The target was a UPF0506 domain-containing protein from Schistosomatidae: MYINTPVDALQCRKLNESCSKTVFSRCCDNLVCKMGGVNKCVKCLDFGDTCIKSSECCHGKCRLFACKNIK

The starting binder was an antibody Fv: VH: EVQLVESGGGLVQPGGSLRLSCAASGFTFSIYWMSWVRQAPGKGLEWVSVIYSDGSANYADSVKGRFTISRHNSKNTLYLQMNSLRAEDTAVYYCARVYDAFQVWGQGTTVTVSS VL: DIVMTQSPSFLSASVGDRVTITCRASQGISIDLAWYQQKPGKAPKLLIYALDDLDSGVPSRFSGSGSGTEFTLTISSLQPEDFATYYCQQSYGSYRYTFGQGTKLEIK

Predicted structure:
Amino acid sequence: MYINTPVDALQCRKLNESCSKTVFSRCCDNLVCKMGGVNKCVKCLDFGDTCIKSSECCHGKCRLFACKNIK
Amino acid sequence: EVQLVESGGGLVQPGGSLRLSCAASGFTFSIYWMSWVRQAPGKGLEWVSVIYSDGSANYADSVKGRFTISRHNSKNTLYLQMNSLRAEDTAVYYCARVYDAFQVWGQGTTVTVSS
Amino acid sequence: DIVMTQSPSFLSASVGDRVTITCRASQGISIDLAWYQQKPGKAPKLLIYALDDLDSGVPSRFSGSGSGTEFTLTISSLQPEDFATYYCQQSYGSYRYTFGQGTKLEIK
């Protein structure tokens, strides 16, 4: 039920809540949306998790759409 | 080889409409985010819009409600529908492939909004 | 929106000089900072993403650093092909993007 809802009234998604990468279901600023299977907000992505940028990874860097153990 | 080629720019009167296309090749288009970035003559870069792999999108406030970004994954094509054009929309429009940052850019297509 | 402010707006330097360009964000942006080079009549080219990662093919004389709200692009030994305009860009949250106003680097 998001039709006609003001952008400021939409709540960002909290830890373990369902999410996407869109503004309508984005995770709160300190969380990232873990993609694949059931999409949930997590603190950061583990090695092998699907990513698009390195800031999403708990450790290492995002390469080839996955968090890699690379310094 | 990864390529992005914009087309559809031209001269248009204020209040008019124009549709830009960006033809992509050399990569799996459907999994990447895509963006439009514009540059007014003699000015800096201004982000316009991003479209995610699932087809949802975000817009800069200056174009929200007037511009619509879209993609056709089986045609490897990104679009920008521009309505209610204003003189300040005059710019070179670039499409870009997004992976973390704007990695790959097209050559740009010029839109001129003038009476 | 997160405002990105570059300094200086214009910089004059000689081949071989060490050049530093600064970008300040109006709030913290984590490591979500990129740098682009643009030459007249050409599309921008990505240099650095994720704060300090060089894009493929970018010479090692380019480096990025910073944290929080202050970020720096450094060219360790300026080459003739480095005369261009440089832009920083934030991608915090990946939902809206903003560029700095640009820094034009000219030959002295």

Binder residues are marked HC for the heavy chain or LC for the light chain, and residues with no chain label belong to the target. Numbering runs sequentially along each chain, with no antibody scheme applied. All structures and binding effects were computed from a model of the interface, not measured.

The site was mostly loops, with a short helix and a strand. Two hydrophobic residues, I52 and F65, met the aromatic rings of HC Y32, HC W33 and HC Y99, while CDR-H2 rested against T22 and V23. Much of the rest was polar. K53 lay among HC D100, LC D32 and CDR-L3, next to S54 and S55, and the basic pair K61 and R63 faced LC D53. Each mutant was built on and compared with the reference, meaning the best design so far, which at first was the starting Fv.

Judged against the reference, HC N58R with LC D53Y/G93Q diminished predicted binding. HC N58 had rested on V23 and LC G93 had only grazed K53, but LC D53 had formed salt bridges with K61 and R63. Losing that negative charge was a plausible cause, although the mutant could not be placed reliably and the three substitutions could not be separated.

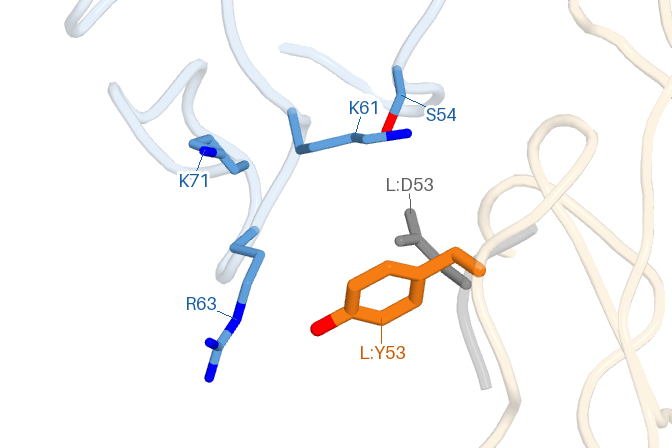
LC D53Y, with the old side chain in gray, the new one in orange and target residues, including K61 and R63, in blue. The close-ups each come from a single predicted structure, whose polar contacts are dashed; the text follows the consensus of the predictions, so the two can differ.

When LC D32R was assessed, the binder was predicted to underperform the reference by a wide margin. This CDR-L1 aspartate had lain against K53, paired with its charge and hydrogen-bonded to S55. No dependable pose emerged, but arginine would presumably replace that attraction with repulsion while demanding more room.

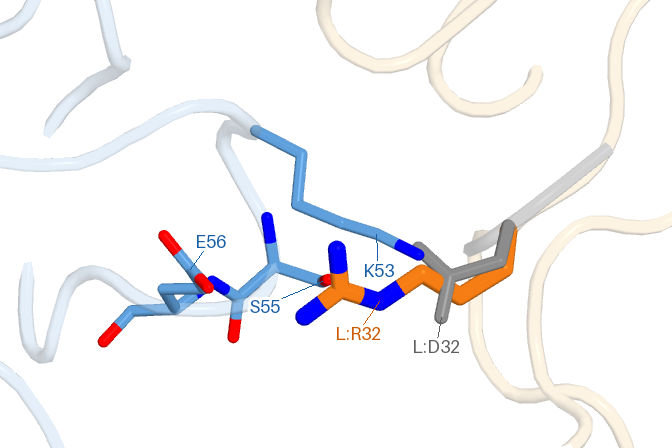
LC D32R laid onto the reference pose, near K53, S55 and E56.

Carrying LC D32S/Y92H, the binder formed a modelled interaction far weaker than that of the reference. Serine can hydrogen-bond, but it has no charge to offer K53, and histidine shrank the CDR-L3 ring that had leaned on D29. With the mutant's placement uncertain, either substitution or both could have been responsible.

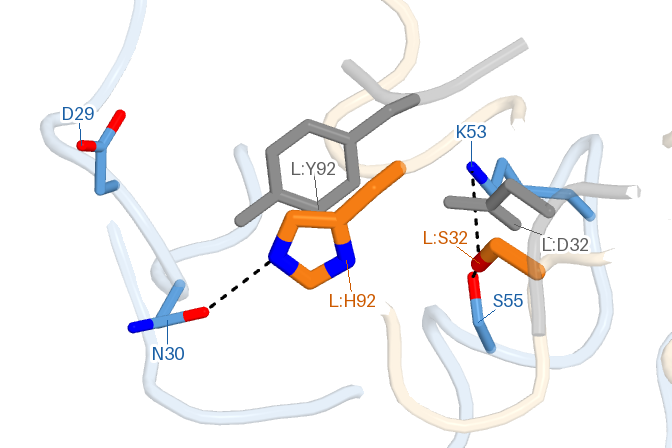
LC D32S/Y92H with D29, N30, K53 and S55.

HC Y99F/D100H with LC D32L made a much worse binder in the prediction, with no trustworthy pose. In CDR-H3, HC Y99 had covered I52 and F65 and hydrogen-bonded to the backbone of L64 and F65. HC D100 had touched K53 and bonded to the backbone of I52 and S54. The mutant removed two acidic groups from around K53, a likely cost that obscured any effect of the phenylalanine.

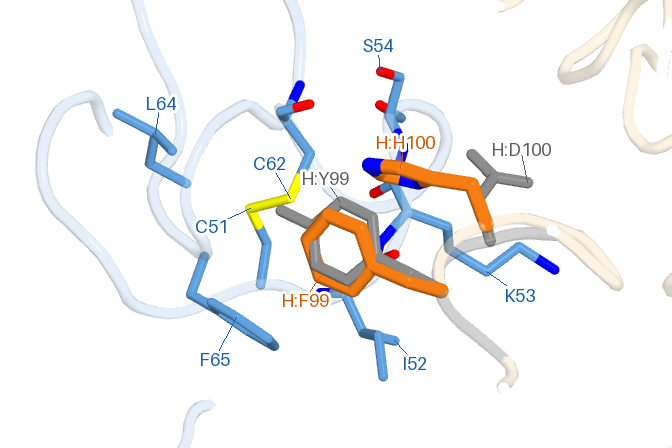
HC Y99F/D100H laid onto the reference pose, near I52, K53, S54 and F65.

The next change was LC D32E, and the computed hold on the target became far looser. Glutamate keeps aspartate's charge and adds just one methylene, so charge alone was apparently insufficient. The new geometry was unresolved, but the result suggested that engaging K53 and S55 together depended on the shorter side chain.

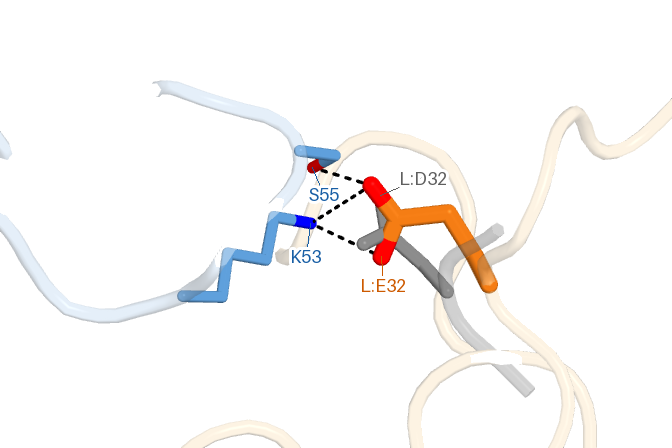
LC D32E beside K53 and S55.

With HC Y99P and LC S94N included, the binder was expected to track the reference closely. Proline still contacted I52 and F65 but lacked tyrosine's hydrogen bonds, and LC N94 gave up serine's bond to K53 for a faint touch on R26. The pose shifted, and HC D100 lost its bonds to I52 and S54. The contacts did not explain why these losses cost so little. The starting Fv remained the reference.

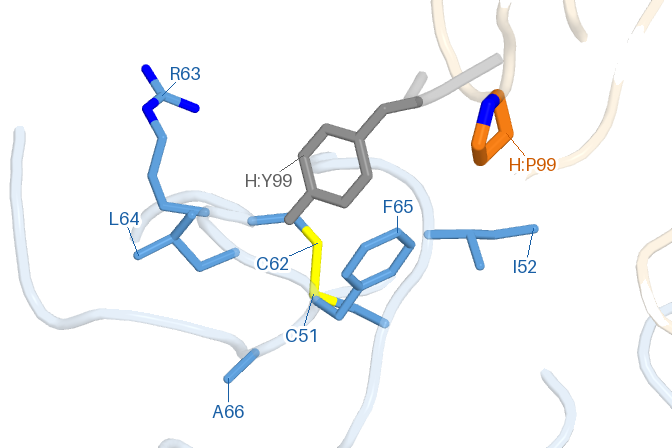
HC Y99P among I52, C62, L64 and F65.

Compared with the reference, HC Y52D with LC D32L/S91K sharply reduced predicted binding and left the pose in doubt. HC Y52 had sat against T22, while the backbone of LC S91 had hydrogen-bonded to K53. Besides losing a ring, the mutant removed a negative charge and added a positive one near that lysine, probably an unfavorable combination.

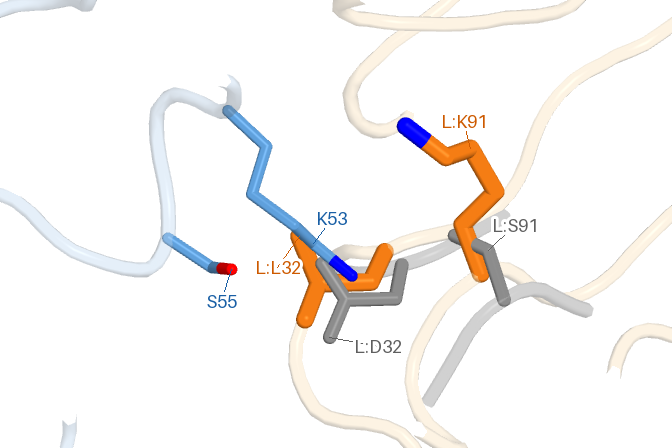
LC D32L/S91K laid onto the reference pose, with K53 and S55.

On assessment, HC W33Y/Y99F/D100L fell far short of the reference in modelled binding. HC W33 had contacted K21 and I52. Both aromatic substitutions kept a ring, whereas leucine put a hydrocarbon where HC D100 had met K53 and S54. That made HC D100L the natural suspect, though there was no reliable structure to check it against.

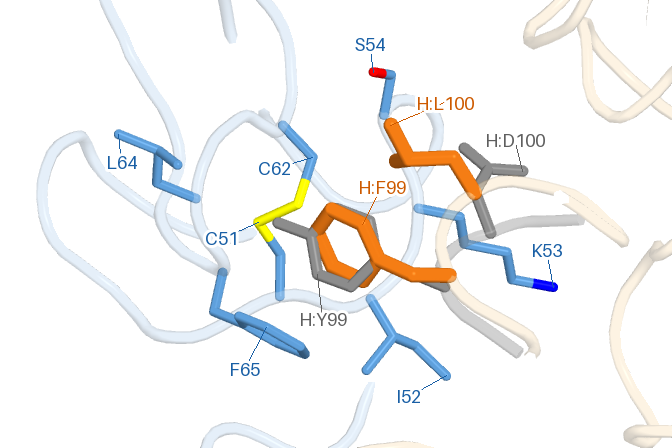
HC Y99F/D100L with I52, K53, S54 and F65.

With HC Y32T, the binder's predicted interaction was weaker than that of the reference. This CDR-H1 tyrosine had packed against F65. The mutant's orientation was unclear, but a short, branched threonine would probably cover less of the phenyl ring than another aromatic residue could.

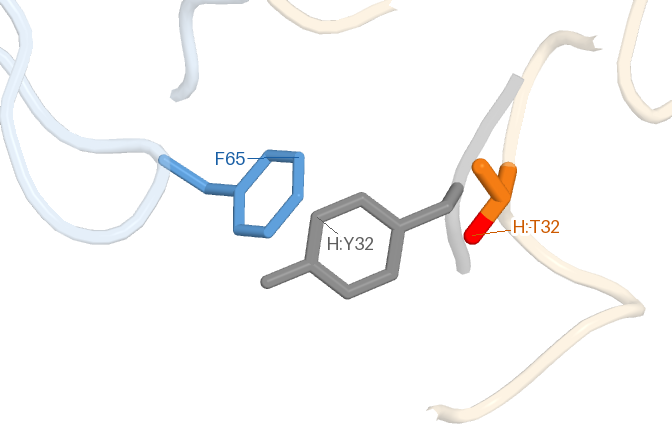
HC Y32T next to F65.

LC Y92L gave a far worse predicted binder. Tyrosine's contact with D29 had looked modest, and it did not readily explain so large a drop. Leucine may have been a poor neighbor for the acid, or the ring may have helped shape CDR-L3. The model offered no firm pose to decide between them.

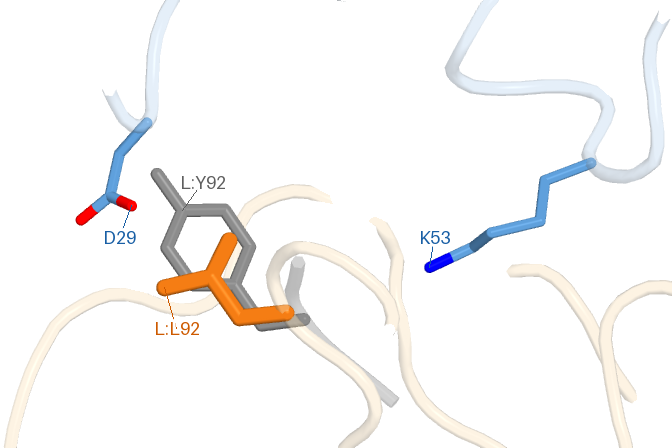
LC Y92L near D29 and K53.

The change to LC D32L alone left the computed grip much looser. Leucine branches like aspartate but can make neither the salt bridge to K53 nor the hydrogen bond to S55. Although no clear binding mode emerged, this substitution could by itself have accounted for the poor showing of the earlier mutants that contained it.

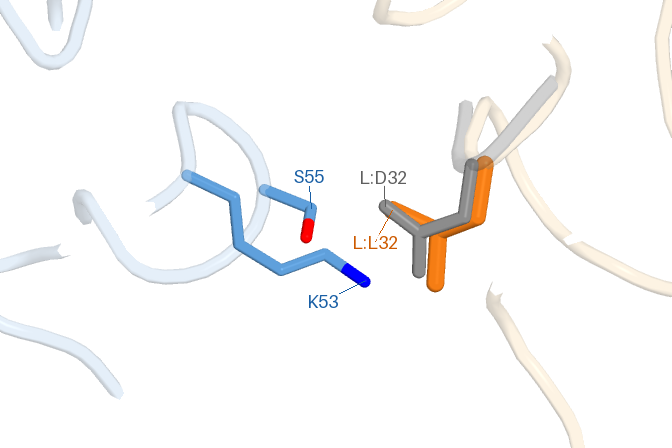
LC D32L laid onto the reference pose, beside K53 and S55.

With HC A57G/Y99F and LC S94N in place, the binder was expected to outbind the reference. HC F99 lost tyrosine's hydrogen bonds but kept I52 and F65 and added C62, a nonpolar setting that plausibly suited phenylalanine. HC G57 brushed V23, where alanine had made no lasting contact. LC N94 exchanged serine's bond to K53 for packing against R26, and LC Y95 left V23 and gained a hydrogen bond to E56. No substitution could take sole credit, and all three passed into the new reference.

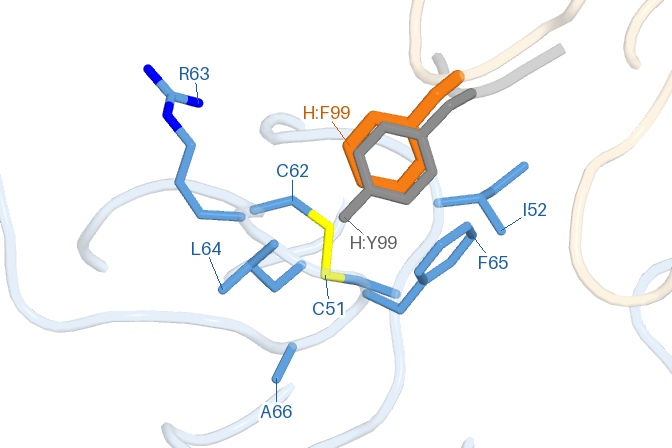
HC Y99F among I52, C62, L64 and F65.

Judged against this reference, LC D32Q/Y92D/Y95A greatly diminished predicted binding and gave no settled pose. Glutamine removed the charge that had paired with K53, and alanine removed the LC Y95 side chain, which had lain against K53 and bonded to E56. LC Y92 had been only skimming D29 and K53, but an aspartate there might have repelled D29.

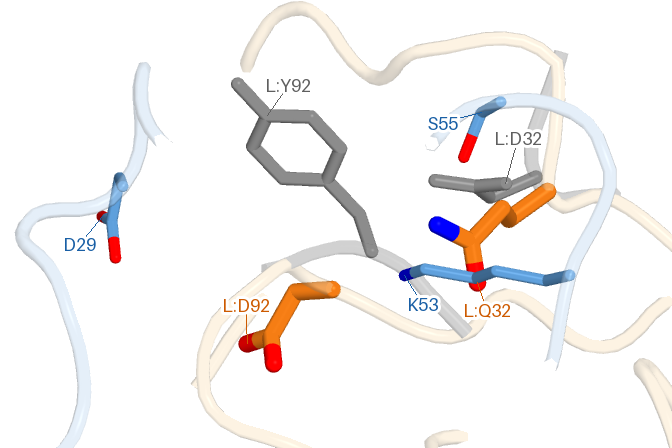
LC D32Q/Y92D laid onto the reference pose, with D29, K53 and S55.

HC Y52W/S56N with LC S30Y was assessed next, and the binder was predicted to underperform the reference. Tryptophan extended the contact on T22 to K21 and V23, HC N56 touched T22 where serine had touched F24, and LC Y30 sat more fully on S55. LC N94 also gained a hydrogen bond to K53. However, LC D53 lost its salt bridge to R63, and LC Y95 met R26 but lost its bond to E56. Those losses may have outweighed the added packing.

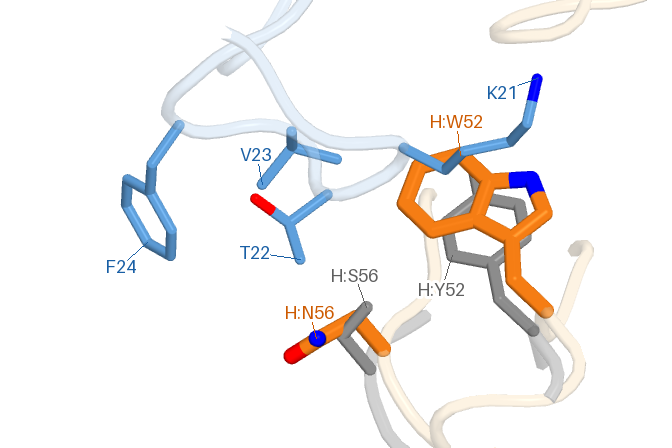
HC Y52W/S56N with K21, T22, V23 and F24.

Carrying LC D32P/D53K, the binder had a far weaker modelled interaction than the reference, and its position was uncertain. The two aspartates had supplied the salt bridges to K53, K61 and R63. Proline could not replace the first and may have distorted CDR-L1, while lysine likely clashed in charge with the basic pair.

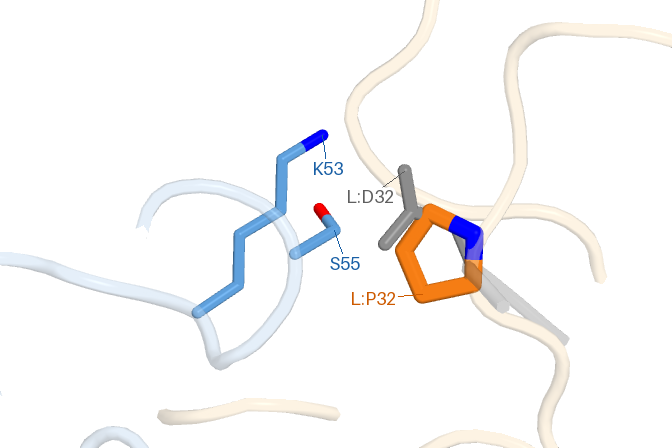
LC D32P laid onto the reference pose, near K53 and S55.

HC W33Y made a better predicted binder and was carried forward. Tyrosine rested on I52 just as tryptophan had, and LC Y95 lost its bond to E56, so the contacts did not explain the gain. The smaller ring may simply have fitted more comfortably. With HC W33Y/Y99F now both in the reference, HC D100L looked still more likely to have been the problem in the earlier triple mutant.

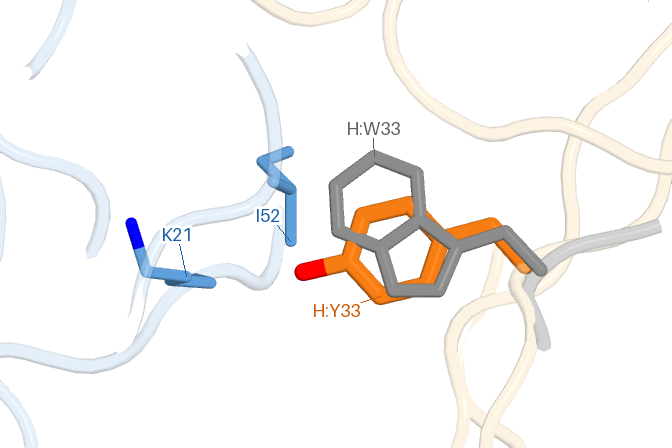
HC W33Y beside K21 and I52.

The change to HC Y52W with LC G93S made the computed hold far tighter, and this mutant became the reference. Tryptophan again spanned K21, T22 and V23, where tyrosine had reached only T22. This time HC S56 was retained and gained hydrogen bonds to T22 and the backbone of V23, while HC D54 settled against T22. LC S93, like glycine, only grazed D29 and K53. The contacts pointed to CDR-H2, but neither substitution was tested alone, and the earlier HC Y52W mutant suggested that the accompanying residues mattered.

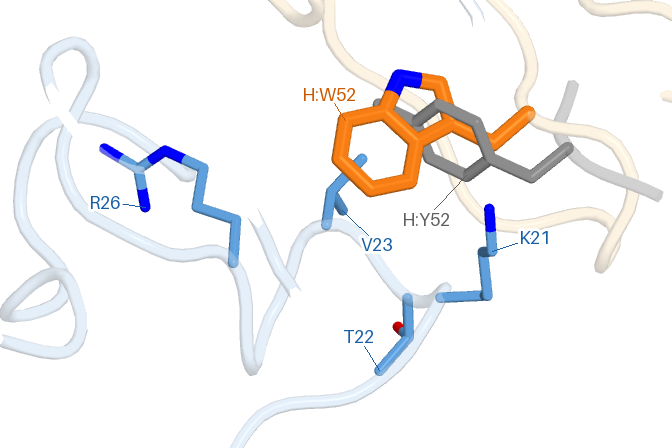
HC Y52W with K21, T22, V23 and R26.

The best design overall carried HC W33Y/Y52W/A57G/Y99F and LC G93S/S94N, and was predicted to bind far better than the start: VH: EVQLVESGGGLVQPGGSLRLSCAASGFTFSIYYMSWVRQAPGKGLEWVSVIWSDGSGNYADSVKGRFTISRHNSKNTLYLQMNSLRAEDTAVYYCARVFDAFQVWGQGTTVTVSS VL: DIVMTQSPSFLSASVGDRVTITCRASQGISIDLAWYQQKPGKAPKLLIYALDDLDSGVPSRFSGSGSGTEFTLTISSLQPEDFATYYCQQSYSNYRYTFGQGTKLEIK

Its interface was modelled with confidence. K53 kept its salt bridge to LC D32 and hydrogen-bonded to LC N94 and the backbones of LC S91 and LC Y92. LC Y95 bonded to R26. The binder also reached the target's N-terminal helix, where HC N58 and LC Y95 met V7, and HC K64 and LC R96 formed salt bridges with D8, despite the like charge of HC D61 nearby.

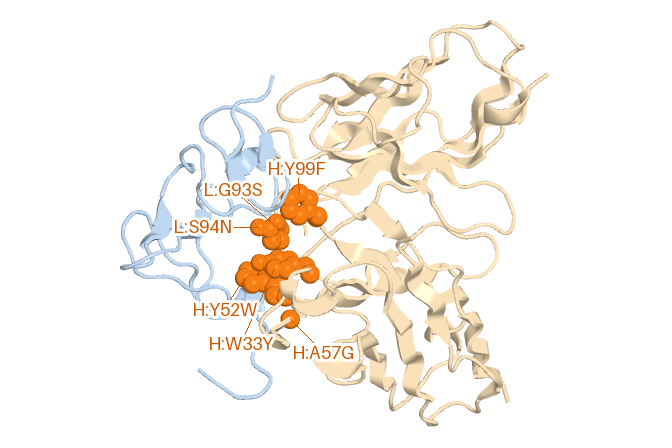
The final complex, with the target in pale blue, the binder in pale orange and side chains that differ from the start as orange spheres.

Above all, the predictions favored a precise, acidic setting for K53. That meant aspartate at LC 32, where arginine, leucine and even glutamate were each very costly. They also favored keeping HC D100 beside K53 and LC D53 opposite K61 and R63, although those two were changed only in combinations.

Around this polar center, the predictions favored rings matched to their positions: tyrosine at HC 32 against F65, tyrosine over tryptophan at HC 33 against I52, and tyrosine at LC 92 beside D29. HC 99 seemed to need nonpolar contact with I52 and F65 more than a hydroxyl, and tryptophan at HC 52 did best against K21, T22 and V23 when HC S56 and LC S93 accompanied it. The substitutions to avoid were those that neutralized or reversed the acids facing the target's basic residues, lengthened LC D32, or traded the rings of HC Y32 and LC Y92 for smaller, nonaromatic side chains.